The target was the flagellar basal body rod protein FlgB from Burkholderiales: MSDIIPMTTVGLVGLALDAAEARHRAIAHNIANAGTPGFRPLRADFQAHLAQARQELAGAADGASGISASTPSGDAGAILARYRAGLDRLVTRGDGPVALDAEVAGLSENTLQLQALVKALNRHFSILNIAVTEGKR

The starting design was a 91-residue minibinder: GNKEVIKEIYKELADILSLAEELLEADEKGDEEKARELFKKIEKEFMELAKKIEKHDDDDVSEELRALLRFLIKVFFFIRERRELKEKIDN

Co-folded model of the target and the binder:
Amino acid sequence: MSDIIPMTTVGLVGLALDAAEARHRAIAHNIANAGTPGFRPLRADFQAHLAQARQELAGAADGASGISASTPSGDAGAILARYRAGLDRLVTRGDGPVALDAEVAGLSENTLQLQALVKALNRHFSILNIAVTEGKR
Amino acid sequence: GNKEVIKEIYKELADILSLAEELLEADEKGDEEKARELFKKIEKEFMELAKKIEKHDDDDVSEELRALLRFLIKVFFFIRERRELKEKIDN
């Protein structure tokens, strides 16, 4: 099978980690400004963005030569770069003051997402390692 | 050869990822002592792996392994920043 599938998985997990980092920075910024009058919290919601990236990457892997070659979206690297660049545009300002308990809850949710990403990569890498190391010394 | 170095690197990456899983679990449960020890161990093993990959800088050790290394770097810094934020909240 193709080496593209392992790189697509690592790439998607990397994009999701970039999104988790952006959300973390927004939460940290909000917490630091919880007492600042007039401050409107940063909001970072990447769920739809990541779902679209996953779907586009899956389409590229299935039809590597069948997708229009005239667009960067037909190349996994170009797809990842485009979605990574889009992360900054998805950080917006919310309404009202910072709700500290909501920010702390968001930090916990973000940590759970990180755990899931690490587990997914560990499982993927364990499968890859078995394929590479079939003939032990 | 080069194939044996790649296999060794994959084993070390898997070990570091397993430690990262343990660290995240310890951190979630509030086991500060275990989390601190795991963090130090990951940092040490990570630096040793980075030197090994840099030492074998060629196409076969390769963009895939460098991408995985960059991913681990981000995980490491994310965990560190989160712990620092927790300490600031508690103060």

The site was a largely hydrophobic, helical surface running from target I31 and V104, past L114 and V118, to F125 and V132, with acidic D18 and E21 alongside. The binder engaged it through helices 1 and 3. All structures, and all gains, losses and ties in binding, were computed rather than measured. Each variant carried replacements in the binder and was compared with the template, the best design up to that point.

## Variant 1: K74Y, I79E

In helix 3, K74 lay against target L17 and formed a salt bridge with D18, while I79 grazed target L114. The predicted interaction suffered, and the template was kept. The variant could not be placed reliably on the target, but losing the salt bridge and bringing a carboxylate near a leucine were both plausible costs.

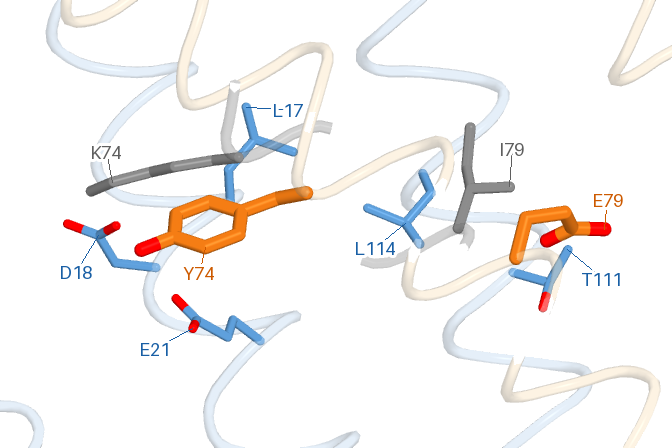
Binder replacements K74Y and I79E near target L17, D18 and L114, with old side chains gray, new ones orange and target residues blue. Only one of the repeated predictions is pictured each time, with dashes for its possible hydrogen bonds; the text counts only contacts that most of the models share.

## Variant 2: E28M, V75I

E28 in helix 1 made only marginal contact with target Q115, and V75 in helix 3 rested on target V118. Predicted affinity rose, and this variant became the template. M28 reached target T111 and L112, while I75 stayed on V118 with an extra methyl group. Either replacement could have helped by burying more nonpolar surface.

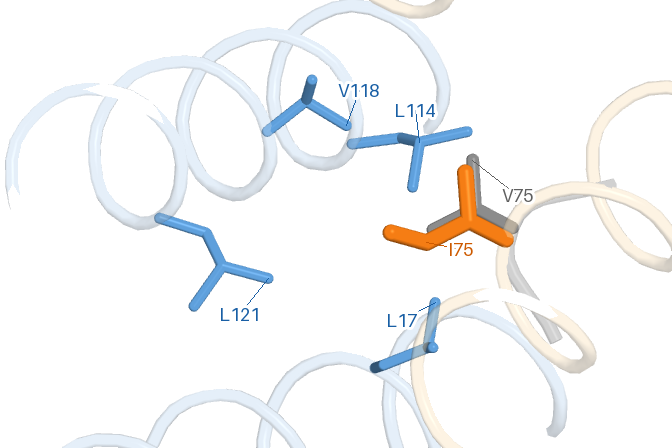
Binder V75I beside target L17, L114, V118 and L121.

## Variant 3: K7H, E25D, K74H, L85M

In helix 1, K7 touched target V132 and E25 brushed Q115. In helix 3, K74 contacted target L17 and paired with D18 and E21, while L85 sat among target H24, A28, I31 and L107. Binding was expected to fall sharply, so none of the replacements was retained. No dependable bound arrangement emerged. Histidine, shorter than lysine and mostly neutral, may have failed to sustain the salt bridges at position 74, although the other changes could also have contributed.

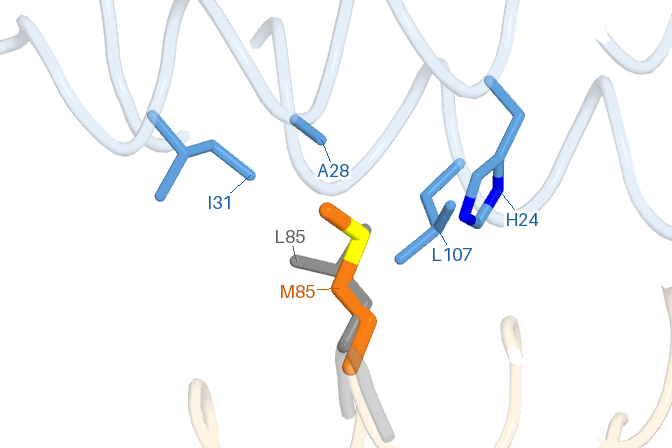
Binder L85M among target H24, A28, I31 and L107.

## Variant 4: A14K, L24V, L68F, F78I

Binder A14 and L68 both touched target F125. L24 met target L114, Q115 and V118, and F78 covered target A20, E21, H24 and L114. Together the replacements helped predicted binding, and all were carried forward.

K14 kept the contact with target F125 and hydrogen-bonded to N122 and S126, while the F68 ring extended to target L121 and H124. The smaller V24 retained only target Q115, and I78 gave up H24. Elsewhere, binder M28, I79 and E81 gained contacts, while S18 lost its hydrogen bond and L85 left target H24. Trimming two side chains may have let their neighbors settle closer, but no single replacement could be credited.

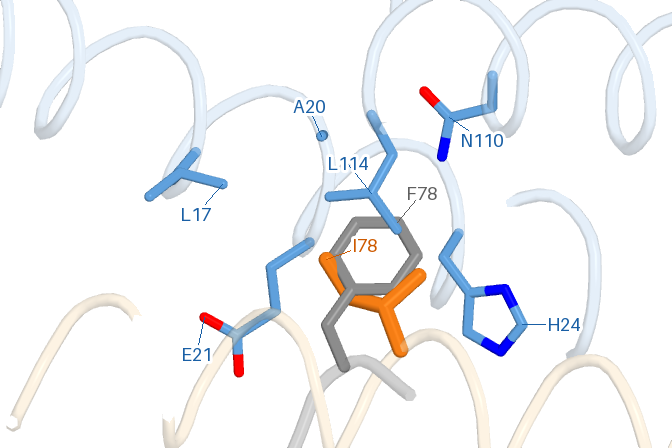
Binder F78I near target A20, E21, H24 and L114.

## Variant 5: K7S, E25L, E64V, F71W

K7 skimmed target V132 and T133, as E25 did Q115. In helix 3, E64 touched target L128, and F71 lay over target V10, V13, G14, L17 and L121. The computed result was a large loss in binding, and the template stood.

S7 and L25 stayed peripheral, V64 only grazed target I5, and W71 lost target V13. Binder F68 and K74 also parted from target L121 and L17, respectively. The indole may have been too bulky for the hollow over target G14, though its effect was not isolated.

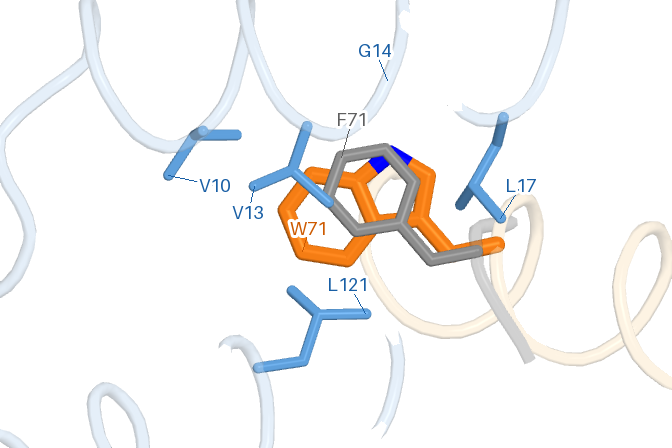
Binder F71W over target V10, V13, G14, L17 and L121.

## Variant 6: L13M, E64L

L13 in helix 1 rested on target F125, and E64 in helix 3 on L128. The modelled interaction weakened, and the variant was dropped. Both new side chains met target F125, while binder K14 lost that contact and F68 lost target L121. Crowding around F125 may have outweighed new contacts made by binder S18 and V24.

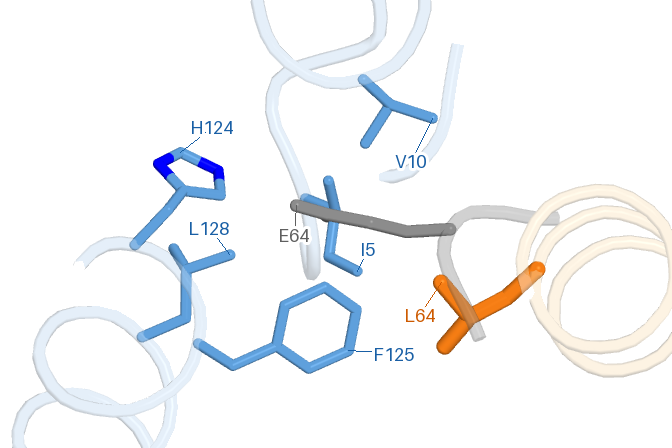
Binder E64L near target F125 and L128.

## Variant 7: A20L, R82T

A20 in helix 1 scarcely reached target V118. R82 in helix 3 lay along target L107 and T111, hydrogen-bonding to the latter. Computed affinity increased, making this variant the new template.

L20 had no persistent target contact, whereas T82 kept target L107 and hydrogen-bonded to H24. Binder I78 and K86 gained contacts with target H24 and L107, respectively, although K14 lost its hydrogen bonds. The compact threonine may have let helix 3 sit more snugly, but an indirect contribution from L20 remained possible.

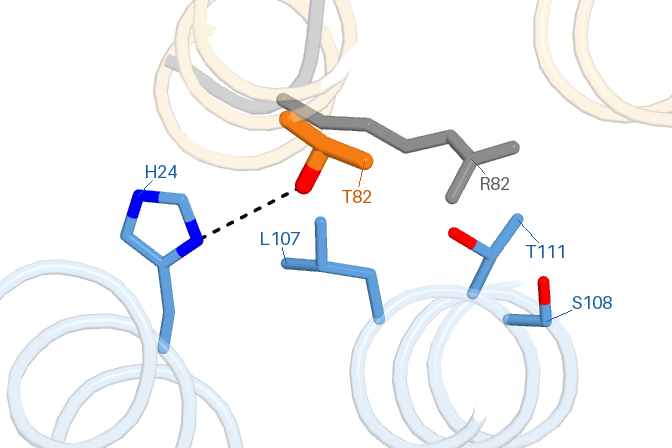
Binder R82T beside target H24, L107 and T111.

## Variant 8: K3E, D27E, I75E, E81F

K3 and D27 lightly touched target G135 and T111, respectively. I75 sat against target L17 and V118, and E81 against target H24. The model expected binding to drop steeply, and the template was unchanged.

E3 formed a salt bridge with target K136, E27 made no lasting contact, and F81 stayed on target H24. E75 still faced the same two hydrophobic residues, so burying a charge without a partner was the likeliest cost.

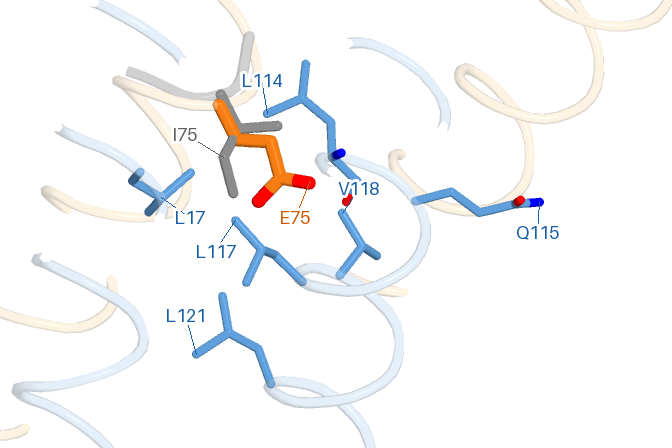
Binder I75E among target L17, L114, V118 and L121.

## Variant 9: E64K, L85A

Toward opposite ends of helix 3, E64 now only grazed target L128, while L85 nestled against target A28, I31 and L107. The pair hindered predicted binding and was not kept. K64 found no stable partner, and A85 barely reached target H24, I31 and L107. Alanine probably left this hydrophobic patch underfilled.

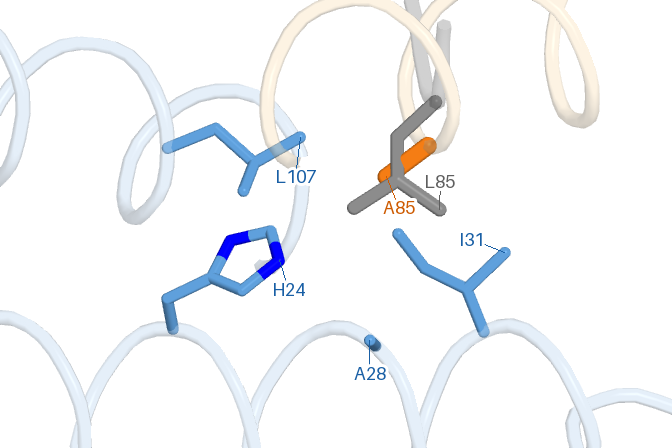
Binder L85A facing target H24, A28, I31 and L107.

## Variant 10: Y10W, I78K

Y10 in helix 1 covered target F125, L128 and V132, and I78 in helix 3 touched target E21, H24 and L114. The result was a large predicted loss relative to the template, which was retained.

Both new residues kept those partners, and W10 added target I5. However, binder K74 lost its salt bridge to target E21, and E81 left target H24. Lysine may have suited the partly nonpolar site poorly and disturbed the neighboring ion pair, though the larger ring at position 10 could have shared responsibility.

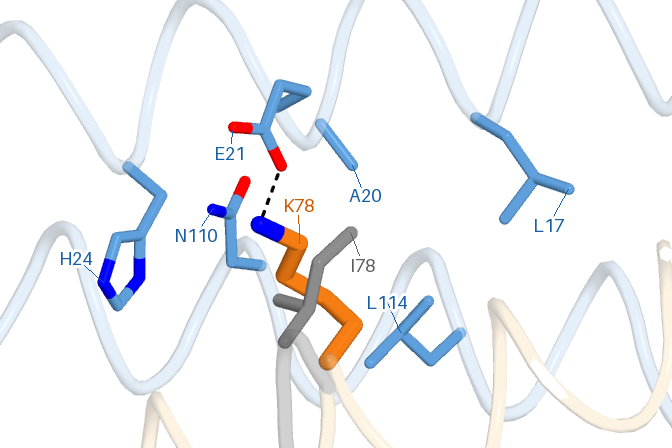
Binder I78K near target E21, H24 and L114.

## Variant 11: I78S, E81S

I78 spanned target E21, H24 and L114, and E81, a helical turn away, also met H24. The predicted interaction suffered, and neither serine was adopted. S81 still touched target H24, but S78 reached only L114, and binder K74 no longer packed against target E21. Serine was probably too small and polar to stand in for isoleucine.

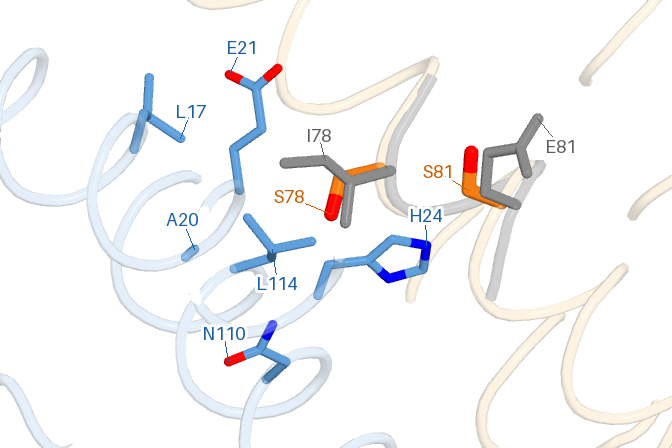
Binder I78S and E81S beside target E21, H24 and L114.

## Variant 12: L13F, E21K, K74R, I75L

Binder L13 and E21 touched target F125 and V118, respectively. K74 paired with target D18 and E21, and I75 contacted target L17 and V118. Modelled affinity fell, leaving the template in place.

F13 stayed on target F125 and R74 preserved the salt bridges, but K21 only brushed target V118, and L75 traded it for L117. Binder F71 also lost target L17. Looser central packing may have been the cause, even though binder L20 reached V118 and K14 regained its hydrogen bonds.

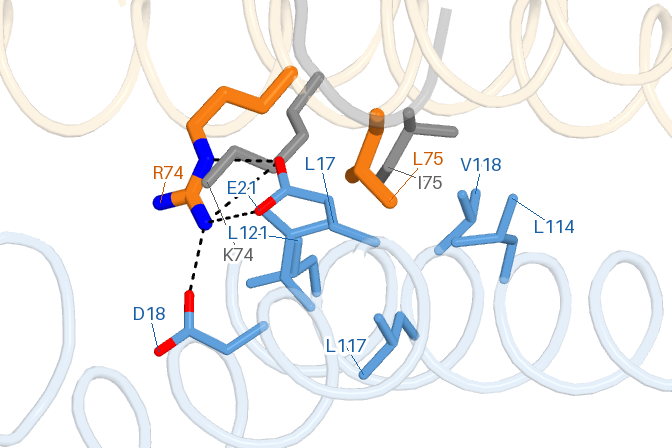
Binder K74R and I75L near target L17, D18, E21, L117 and V118.

## Variant 13: K14L, I89Y

K14 lay on target F125, and I89, at the end of helix 3, touched target I31 and V104. Binding was expected to hold roughly steady, and the template was kept. L14 added target N129, while Y89 exchanged target I31 for L100 and hydrogen-bonded to D101. These gains may have been offset as binder L13 and F68 lost target F125 and L121, respectively.

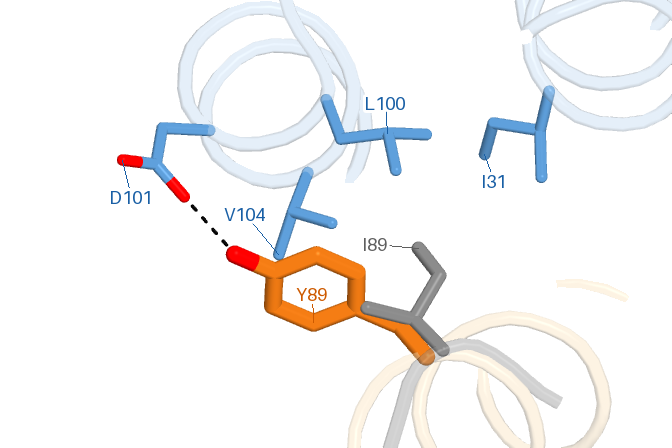
Binder I89Y among target I31, L100, D101 and V104.

## Variant 14: L13W, L85Y

Large aromatics replaced L13, which touched target F125, and L85, which met target A28, I31 and L107. They strongly hindered predicted binding and were discarded. W13 remained on target F125, but Y85 lost L107, binder T82 lost its hydrogen bond to target H24, and F68 left target L121. Either ring may have wedged the helices away from the target.

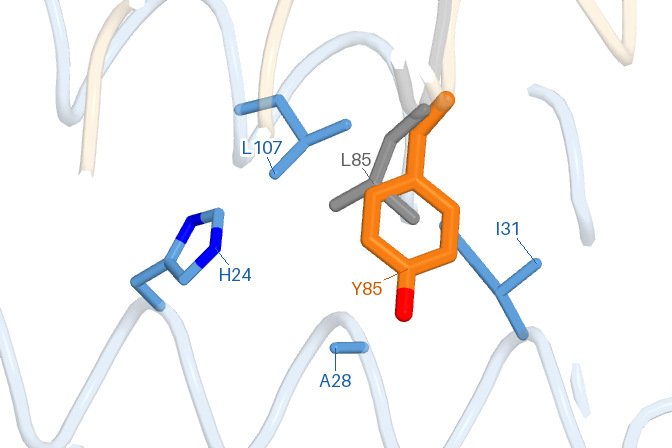
Binder L85Y against target H24, A28, I31 and L107.

## Variant 15: K3M, L13I, K14S, F71Y

K3 grazed target G135, L13 and K14 touched target F125, and F71 covered target V10, G14, L17 and L121. The computed result was near parity in binding, so the template stayed.

M3 made no consistent contact, while I13 and S14 both stayed on target F125. Y71 preserved the ring's packing and added a hydrogen bond to the backbone of target V10, which may only have repaid the cost of removing water from its hydroxyl.

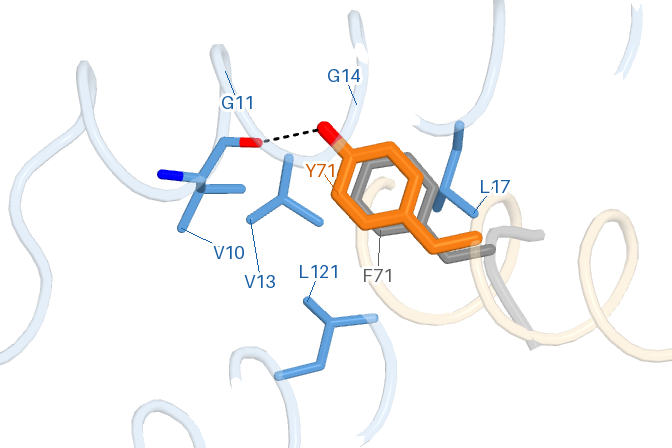
Binder F71Y over target V10, G14, L17 and L121.

## Variant 16: D27S, F68L, E81Q, I89Y

D27 skimmed target T111. Along helix 3, F68 touched target L121, E81 met H24, and I89 contacted I31 and V104. The predicted interaction was essentially unaffected, and the replacements were not carried forward. S27 had no steady partner, L68 shifted to target F125, Q81 kept H24, and Y89 lay on L100 and V104. These positions apparently allowed one contact to substitute for another.

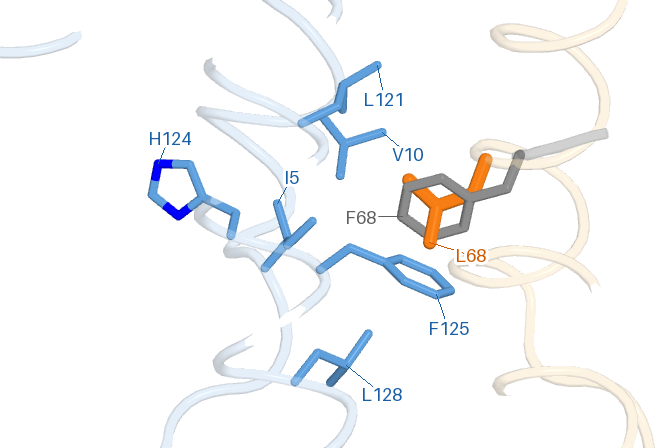
Binder F68L near target L121, H124 and F125.

## Final design and preferences of the site

Variant 7 was the best design overall: GNKEVIKEIYKELKDILSLLEELVEADMKGDEEKARELFKKIEKEFMELAKKIEKHDDDDVSEELRAFLRFLIKIFFIIRETRELKEKIDN

It carried A14K, A20L, L24V, E28M, L68F, V75I, F78I and R82T. It was predicted to bind far better than the starting design, with a confidently modelled interface.

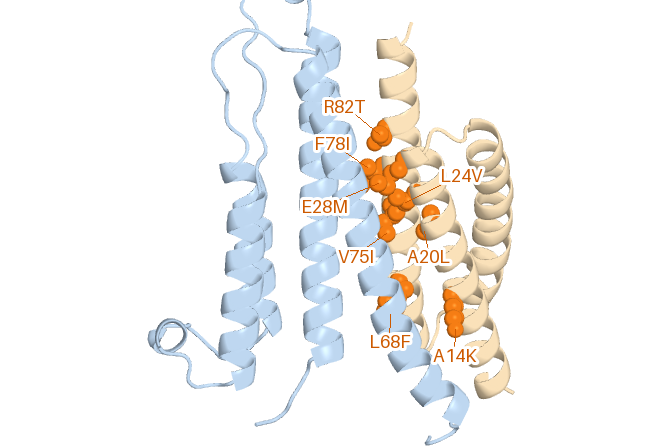
The final complex, with the target pale blue, the binder pale orange and side chains that differ from the start as orange spheres.

Because replacements always came in groups, preferences at single positions remained inferences. On binder helix 3, the predictions favored closely fitted nonpolar side chains: phenylalanine or tyrosine at 71 over target G14, isoleucine at 75 and 78 against target V118 and L114, and leucine at 85 against target A28, I31 and L107. They also favored a positive charge at 74, facing target D18 and E21, and threonine at 82 beside target H24. On helix 1, binder Y10, L13 and L17 covered the target from V118 to V132, and methionine at 28 extended the packing to target T111 and L112. Binder positions 14, 68 and 89 were more permissive.

The predictions disfavored variants that put a charge at binder position 75 or 78, removed the charge at 74, shrank 78 or 85 to serine or alanine, or introduced the bulk of tryptophan at 10, 13 or 71 or of tyrosine at 85.